The target is HpaR, the homoprotocatechuate degradation operon regulator from Hyphomicrobiales.

Target sequence: MLPRDTRRSLPIALLRAREAVMSRFRPMLAEHGVTEQQWRTLRVLYEAGAIEAAELAQRACVLPPSLTRIIMALEERGLLTRTRHEKDGRRVLLDITDRGRTLIAAVTPESVAIYREMEAKFGKEEIERLLDQLESLVDAL

Starting binder sequence: MTEFEKYAFQAENLAEYLEANPYAYTDEKAEEVRELLAKAEAAIETELQRRKFGLLKKFAEEVLRALQ

All structures and outcomes here come from computed predictions of the interface, and none has been measured.

## Mutant 1

The starting binder, our first reference, receives E5->Y and L55->E. Its E5 lies near the target's like-charged E76, and its L55 rests against target T68, R69 and M72. True or false: mutant and reference bind about equally?

Prediction: False; the mutant is expected to bind far worse and is dropped. No reliable binding mode emerges. A charge may be costly in leucine's nonpolar contact, but either mutation could be responsible.

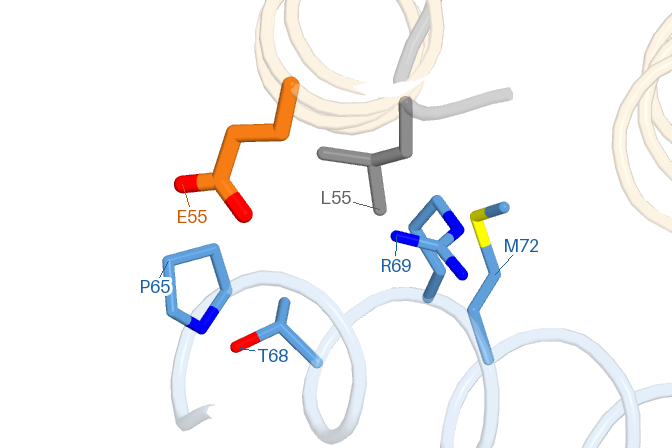
L55->E beside target T68, R69 and M72, with the old side chain gray, the new one orange and target residues blue. Each close-up shows one of several predicted models, with close polar atoms joined by dashes; the description keeps to bonds found in a majority of the models.

## Mutant 2

Binder K52, in helix 3, touches target M72 and A73 and forms a salt bridge with E76. Could K52->R boost affinity?

Prediction: Yes, predicted binding improves, and this mutant becomes the reference. Arginine keeps the same partners and the salt bridge, so the contacts alone do not explain the gain.

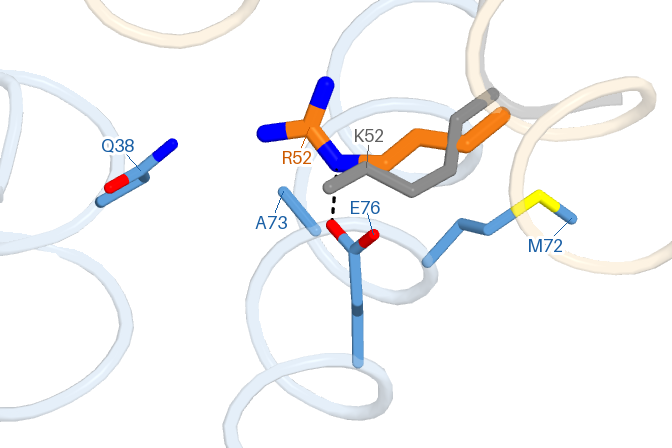
K52->R with target M72, A73 and E76.

## Mutant 3

Binder E12, in helix 1, touches target T35, hydrogen-bonds to Q38 and forms a salt bridge with R69. How does E12->F affect affinity?

Prediction: Computed affinity falls sharply, so E12 stays. The binder can no longer be placed with confidence, probably because the bulky ring replaces neither polar interaction.

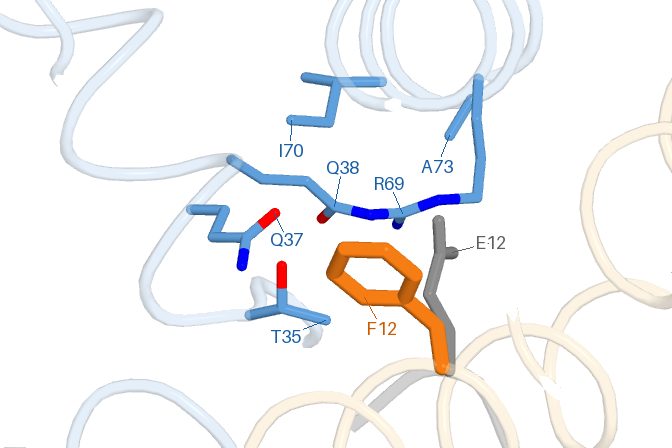
E12->F overlaid on the reference pose, near target T35, Q38 and R69.

## Mutant 4

Binder L48, in helix 3, only grazes target M72. True or false: the L48->M mutant binds about as well as the reference?

Prediction: True, modelled binding is about equal, and L48 is retained. Methionine reaches target E76, but this peripheral contact appears to add little.

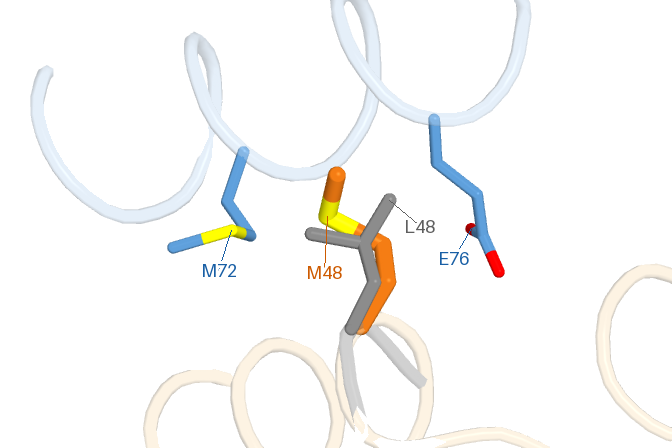
L48->M with target M72 and E76.

## Mutant 5

Binder E16, in helix 1, hydrogen-bonds to target T35 and the Q37 backbone and pairs with R69's charge. Binder L55 meets target T68, R69 and M72. Could E16->I with L55->T strengthen binding?

Prediction: No, binding is expected to weaken greatly, and neither is kept. I16 touches target T35, E36 and Q37 without the polar bonds, and T55 no longer reaches target T68. Binder E19 also loses its hydrogen bond to target Q37. Both mutations may contribute.

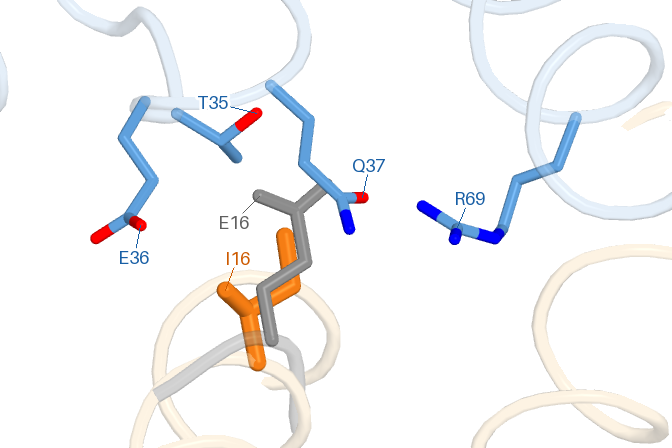
E16->I with target T35, E36, Q37 and R69.

## Mutant 6

Binder N13, in helix 1, lies against target T35. What does N13->L do to affinity?

Prediction: Predicted affinity decreases, so N13 stays. Leucine keeps target T35 and adds R26, yet this extra contact brings no benefit, perhaps because these polar surroundings suit an amide better.

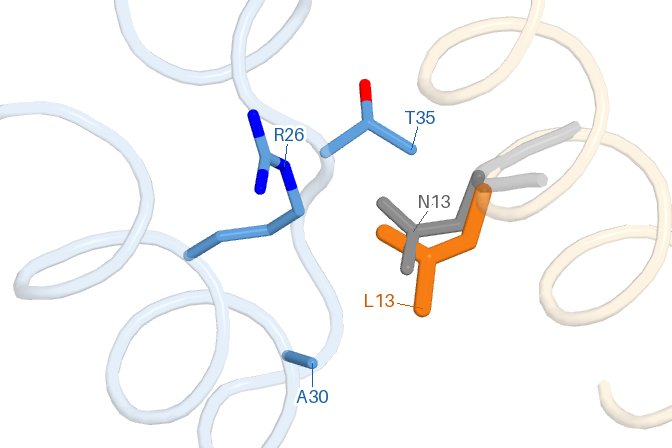
N13->L with target R26, A30 and T35.

## Mutant 7

In helix 1, binder E5 touches target E76, while binder F9 covers target A30 and the loop of G33, V34 and T35. True or false: E5->V with F9->I leaves binding about the same?

Prediction: True, computed binding is similar, and the reference stands. V5 meets target R77, and binder Q49 settles against target E76. I9 loses target T35, binder Y17 leaves target R26, and hydrogen bonds to target Q37 disappear. Relief of charge repulsion at position 5 may offset these losses.

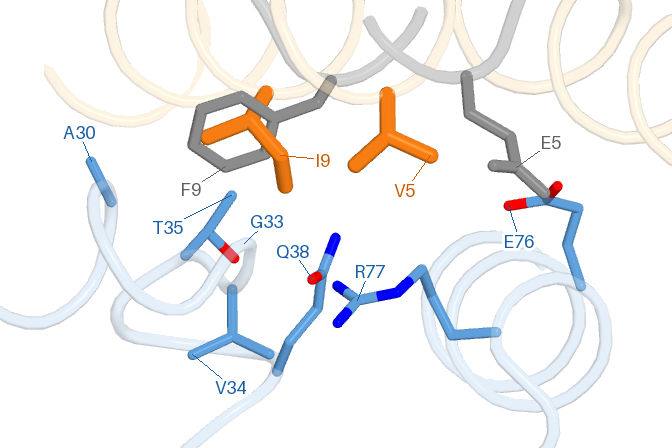
F9->I and E5->V with target A30, G33, V34, T35, E76 and R77.

## Mutant 8

Binder E12 engages target T35, Q38 and R69, and binder L55 contacts target T68, R69 and M72. Could E12->P with L55->P improve affinity?

Prediction: No, modelled binding is far worse, and both are discarded. No convincing complex forms. The prolines remove both side chains' chemistry and, lacking a backbone NH, may also distort helices 1 and 3.

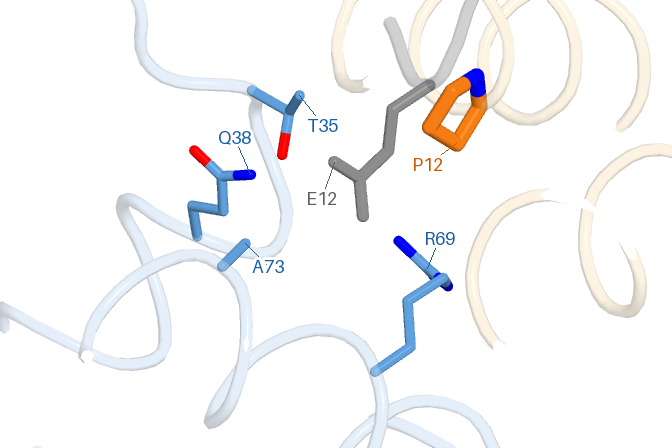
E12->P overlaid on the reference pose, near target T35, Q38 and R69.

## Mutant 9

Binder N21, in a loop, hydrogen-bonds to target E19. Binder R52 touches target M72 and A73 and pairs with E76. What is the effect of N21->L with R52->Y?

Prediction: Expected affinity shows no discernible change, so neither is adopted. L21 still touches target E19, and Y52 lies on target R69, M72 and A73. Several polar bonds vanish, including binder E16's salt bridge to target R69. New contacts may compensate: binder Q49 hydrogen-bonds to target E76, and binder L48 meets target E75.

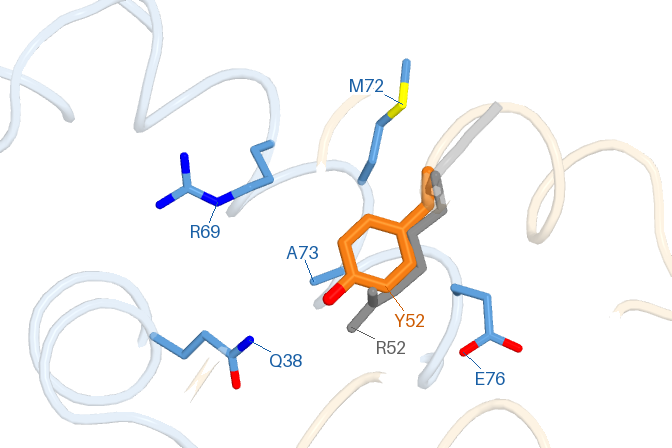
R52->Y with target R69, M72, A73 and E76.

## Mutant 10

Binder F4, in helix 1, leans on target E76, and binder L55 on target T68, R69 and M72. True or false: F4->K with L55->R binds about as well as the reference?

Prediction: False; predicted binding is much weaker, and the pair is rejected. K4 makes no lasting contact. R55 keeps leucine's neighbors but brings a positive charge beside target R69, so repulsion, the lost ring or both may be to blame.

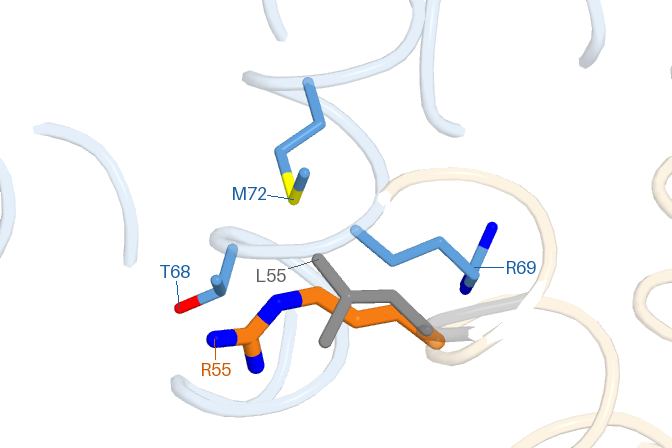
L55->R with target T68, R69 and M72.

## Mutant 11

Binder E12 bonds to target Q38 and R69 and, like binder N13, touches target T35. Could E12->R with N13->H tighten binding?

Prediction: No, computed binding drops steeply, and the reference is unchanged. The binder's placement becomes uncertain. Charge reversal facing target R69 is a likely cause, though histidine's share is unknown.

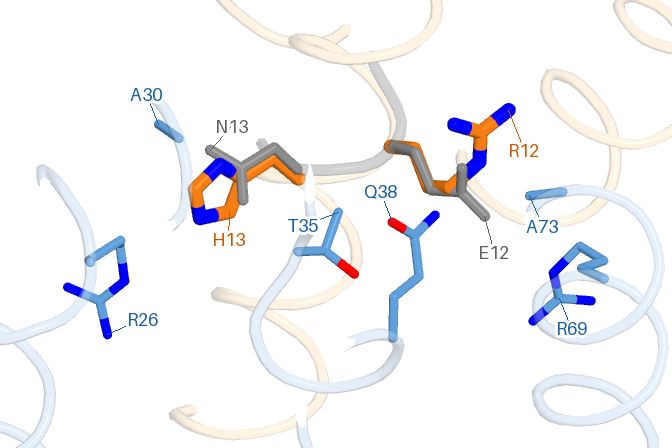
E12->R and N13->H overlaid on the reference pose, near target T35, Q38 and R69.

## Mutant 12

E12->I puts a branched hydrocarbon where the binder's glutamate meets target T35, Q38 and R69. How does affinity respond?

Prediction: Modelled affinity decreases greatly, so E12 remains. I12 touches only target R69, and binder L55 slips off target T68. Since isoleucine fails as phenylalanine does, the missing polar bonds probably matter more than bulk.

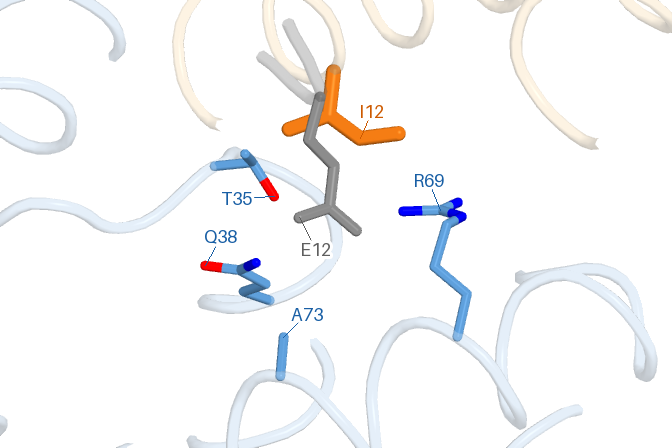
E12->I with target T35, Q38 and R69.

## Mutant 13

Binder E16 bonds to target T35, Q37 and R69. True or false: E16->F makes little difference to binding?

Prediction: False; binding is expected to be far weaker, and E16 is kept. No dependable arrangement of the complex is found. This single mutation suggests that the carboxylate matters here and that aromatic packing cannot replace it.

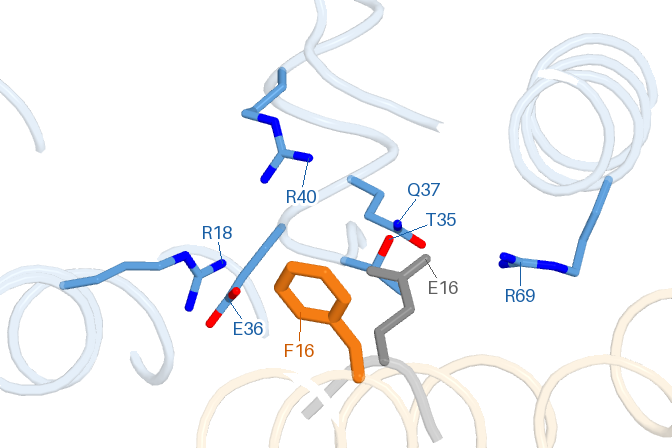
E16->F overlaid on the reference pose, near target T35, Q37 and R69.

## Mutant 14

Binder N21 touches and hydrogen-bonds to target E19. Could N21->D boost affinity?

Prediction: No, predicted binding stays level, and N21 remains. Aspartate still touches target E19 but trades the hydrogen bond for a pairing of like charges. That tolerance suggests this loop position contributes little.

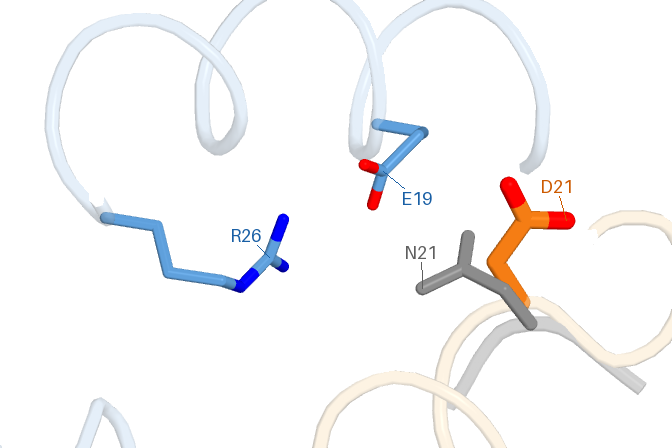
N21->D with target E19 and R26.

## Mutant 15

Binder E12 engages target T35, Q38 and R69, while binder R51, in helix 3, rests on target M72. How does E12->N with R51->K affect affinity?

Prediction: Computed affinity decreases, and neither is carried forward. K51 still meets target M72. N12 touches target T35 and hydrogen-bonds to R69, but lacks the salt bridge and the Q38 bond. Its remaining polar contact may explain why the loss is milder than with other E12 replacements.

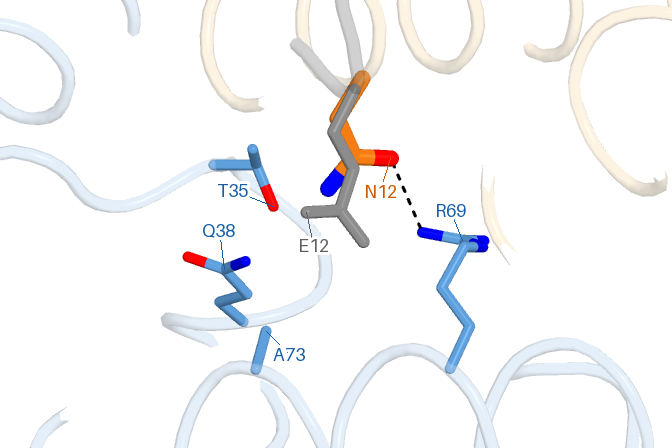
E12->N with target T35, Q38 and R69.

## Mutant 16

Binder F9 spans target A30, G33, V34 and T35, and binder Q49, in helix 3, just brushes target E76. True or false: F9->I with Q49->K binds about as well as the reference?

Prediction: False; modelled binding is far worse, and both are dropped. I9 retains only target G33, K49 hardly engages target E76, and hydrogen bonds to target Q37 are lost. Poorer loop coverage may matter, but F9->I is tolerated alongside E5->V, so it cannot take all the blame.

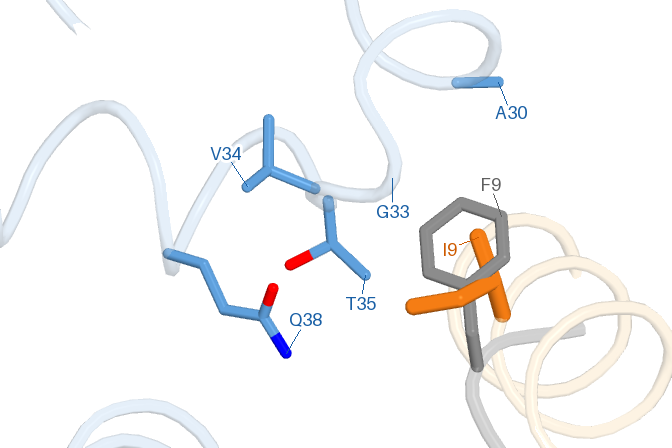
F9->I with target A30, G33, V34 and T35.

## Mutant 17

Binder F4 contacts target E76, and binder L55 sits against target T68, R69 and M72. Could F4->T with L55->K strengthen binding?

Prediction: No, expected binding falls a long way, and the reference holds. T4 has no stable partner, and K55 reaches only target M72. Lost nonpolar packing is a plausible cause, though the two mutations cannot be separated.

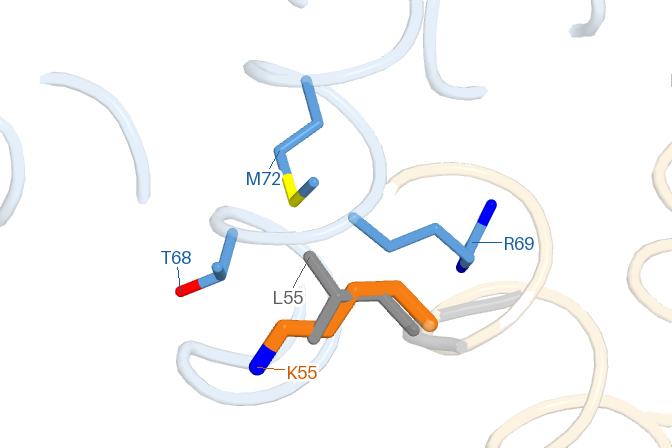
L55->K with target T68, R69 and M72.

## Mutant 18

Binder E5 lies against the like-charged target E76. Binder R52 forms a salt bridge with that glutamate and touches target M72 and A73. What does E5->Q with R52->L do to affinity?

Prediction: Predicted affinity increases, and this mutant becomes the reference. Q5 hydrogen-bonds to target E76 and touches R77, while L52 fits against target M72, A73 and E76. Binder M1 gains target G33 and R77, and binder L48 gains target M72, although binder E19 loses its bond to target Q37. Reduced repulsion and added packing may together outweigh the lost salt bridge.

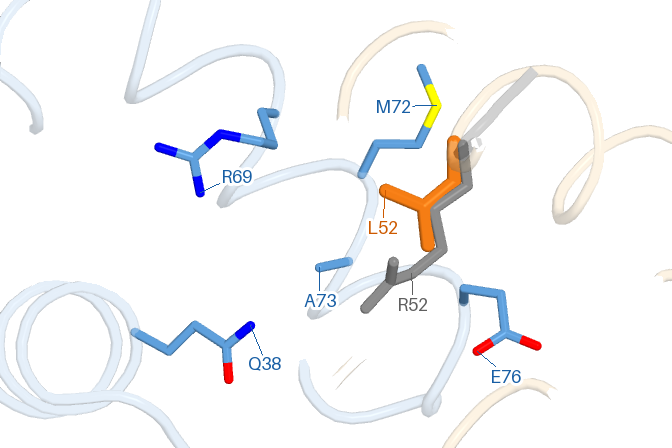
R52->L with target M72, A73 and E76.

## What the target wants

The best design overall carries E5->Q and K52->L, the latter by way of arginine. It is predicted to bind far better than the start, with a confidently modelled interface.

Final binder sequence: MTEFQKYAFQAENLAEYLEANPYAYTDEKAEEVRELLAKAEAAIETELQRRLFGLLKKFAEEVLRALQ

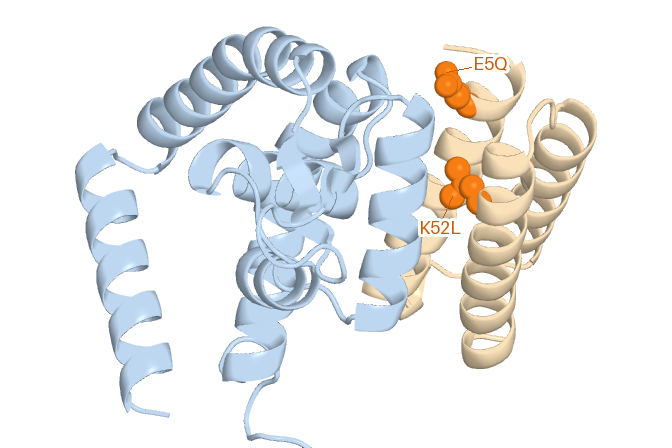
The final complex, with the target pale blue, the binder pale orange and the changed side chains, Q5 and L52, as orange spheres.

The predictions most clearly favor glutamates at binder positions 12 and 16, which pair with target R69 and hydrogen-bond around T35, Q37 and Q38. They also favor keeping binder L55 against target T68, R69 and M72, binder F9 over the target's G33 loop and binder F4 on target E76, although that evidence comes only from double mutants.

Around target M72, A73 and E76, the preferred combination is a neutral hydrogen-bonding side chain at binder position 5 and leucine at 52, with no salt bridge required. Binder positions 21 and 48 tolerate the changes tried. The predictions argue against hydrophobic residues at binder positions 12, 13 and 16 and, less directly, against a positive charge at 12, either charge at 55 and prolines within the contacting helices.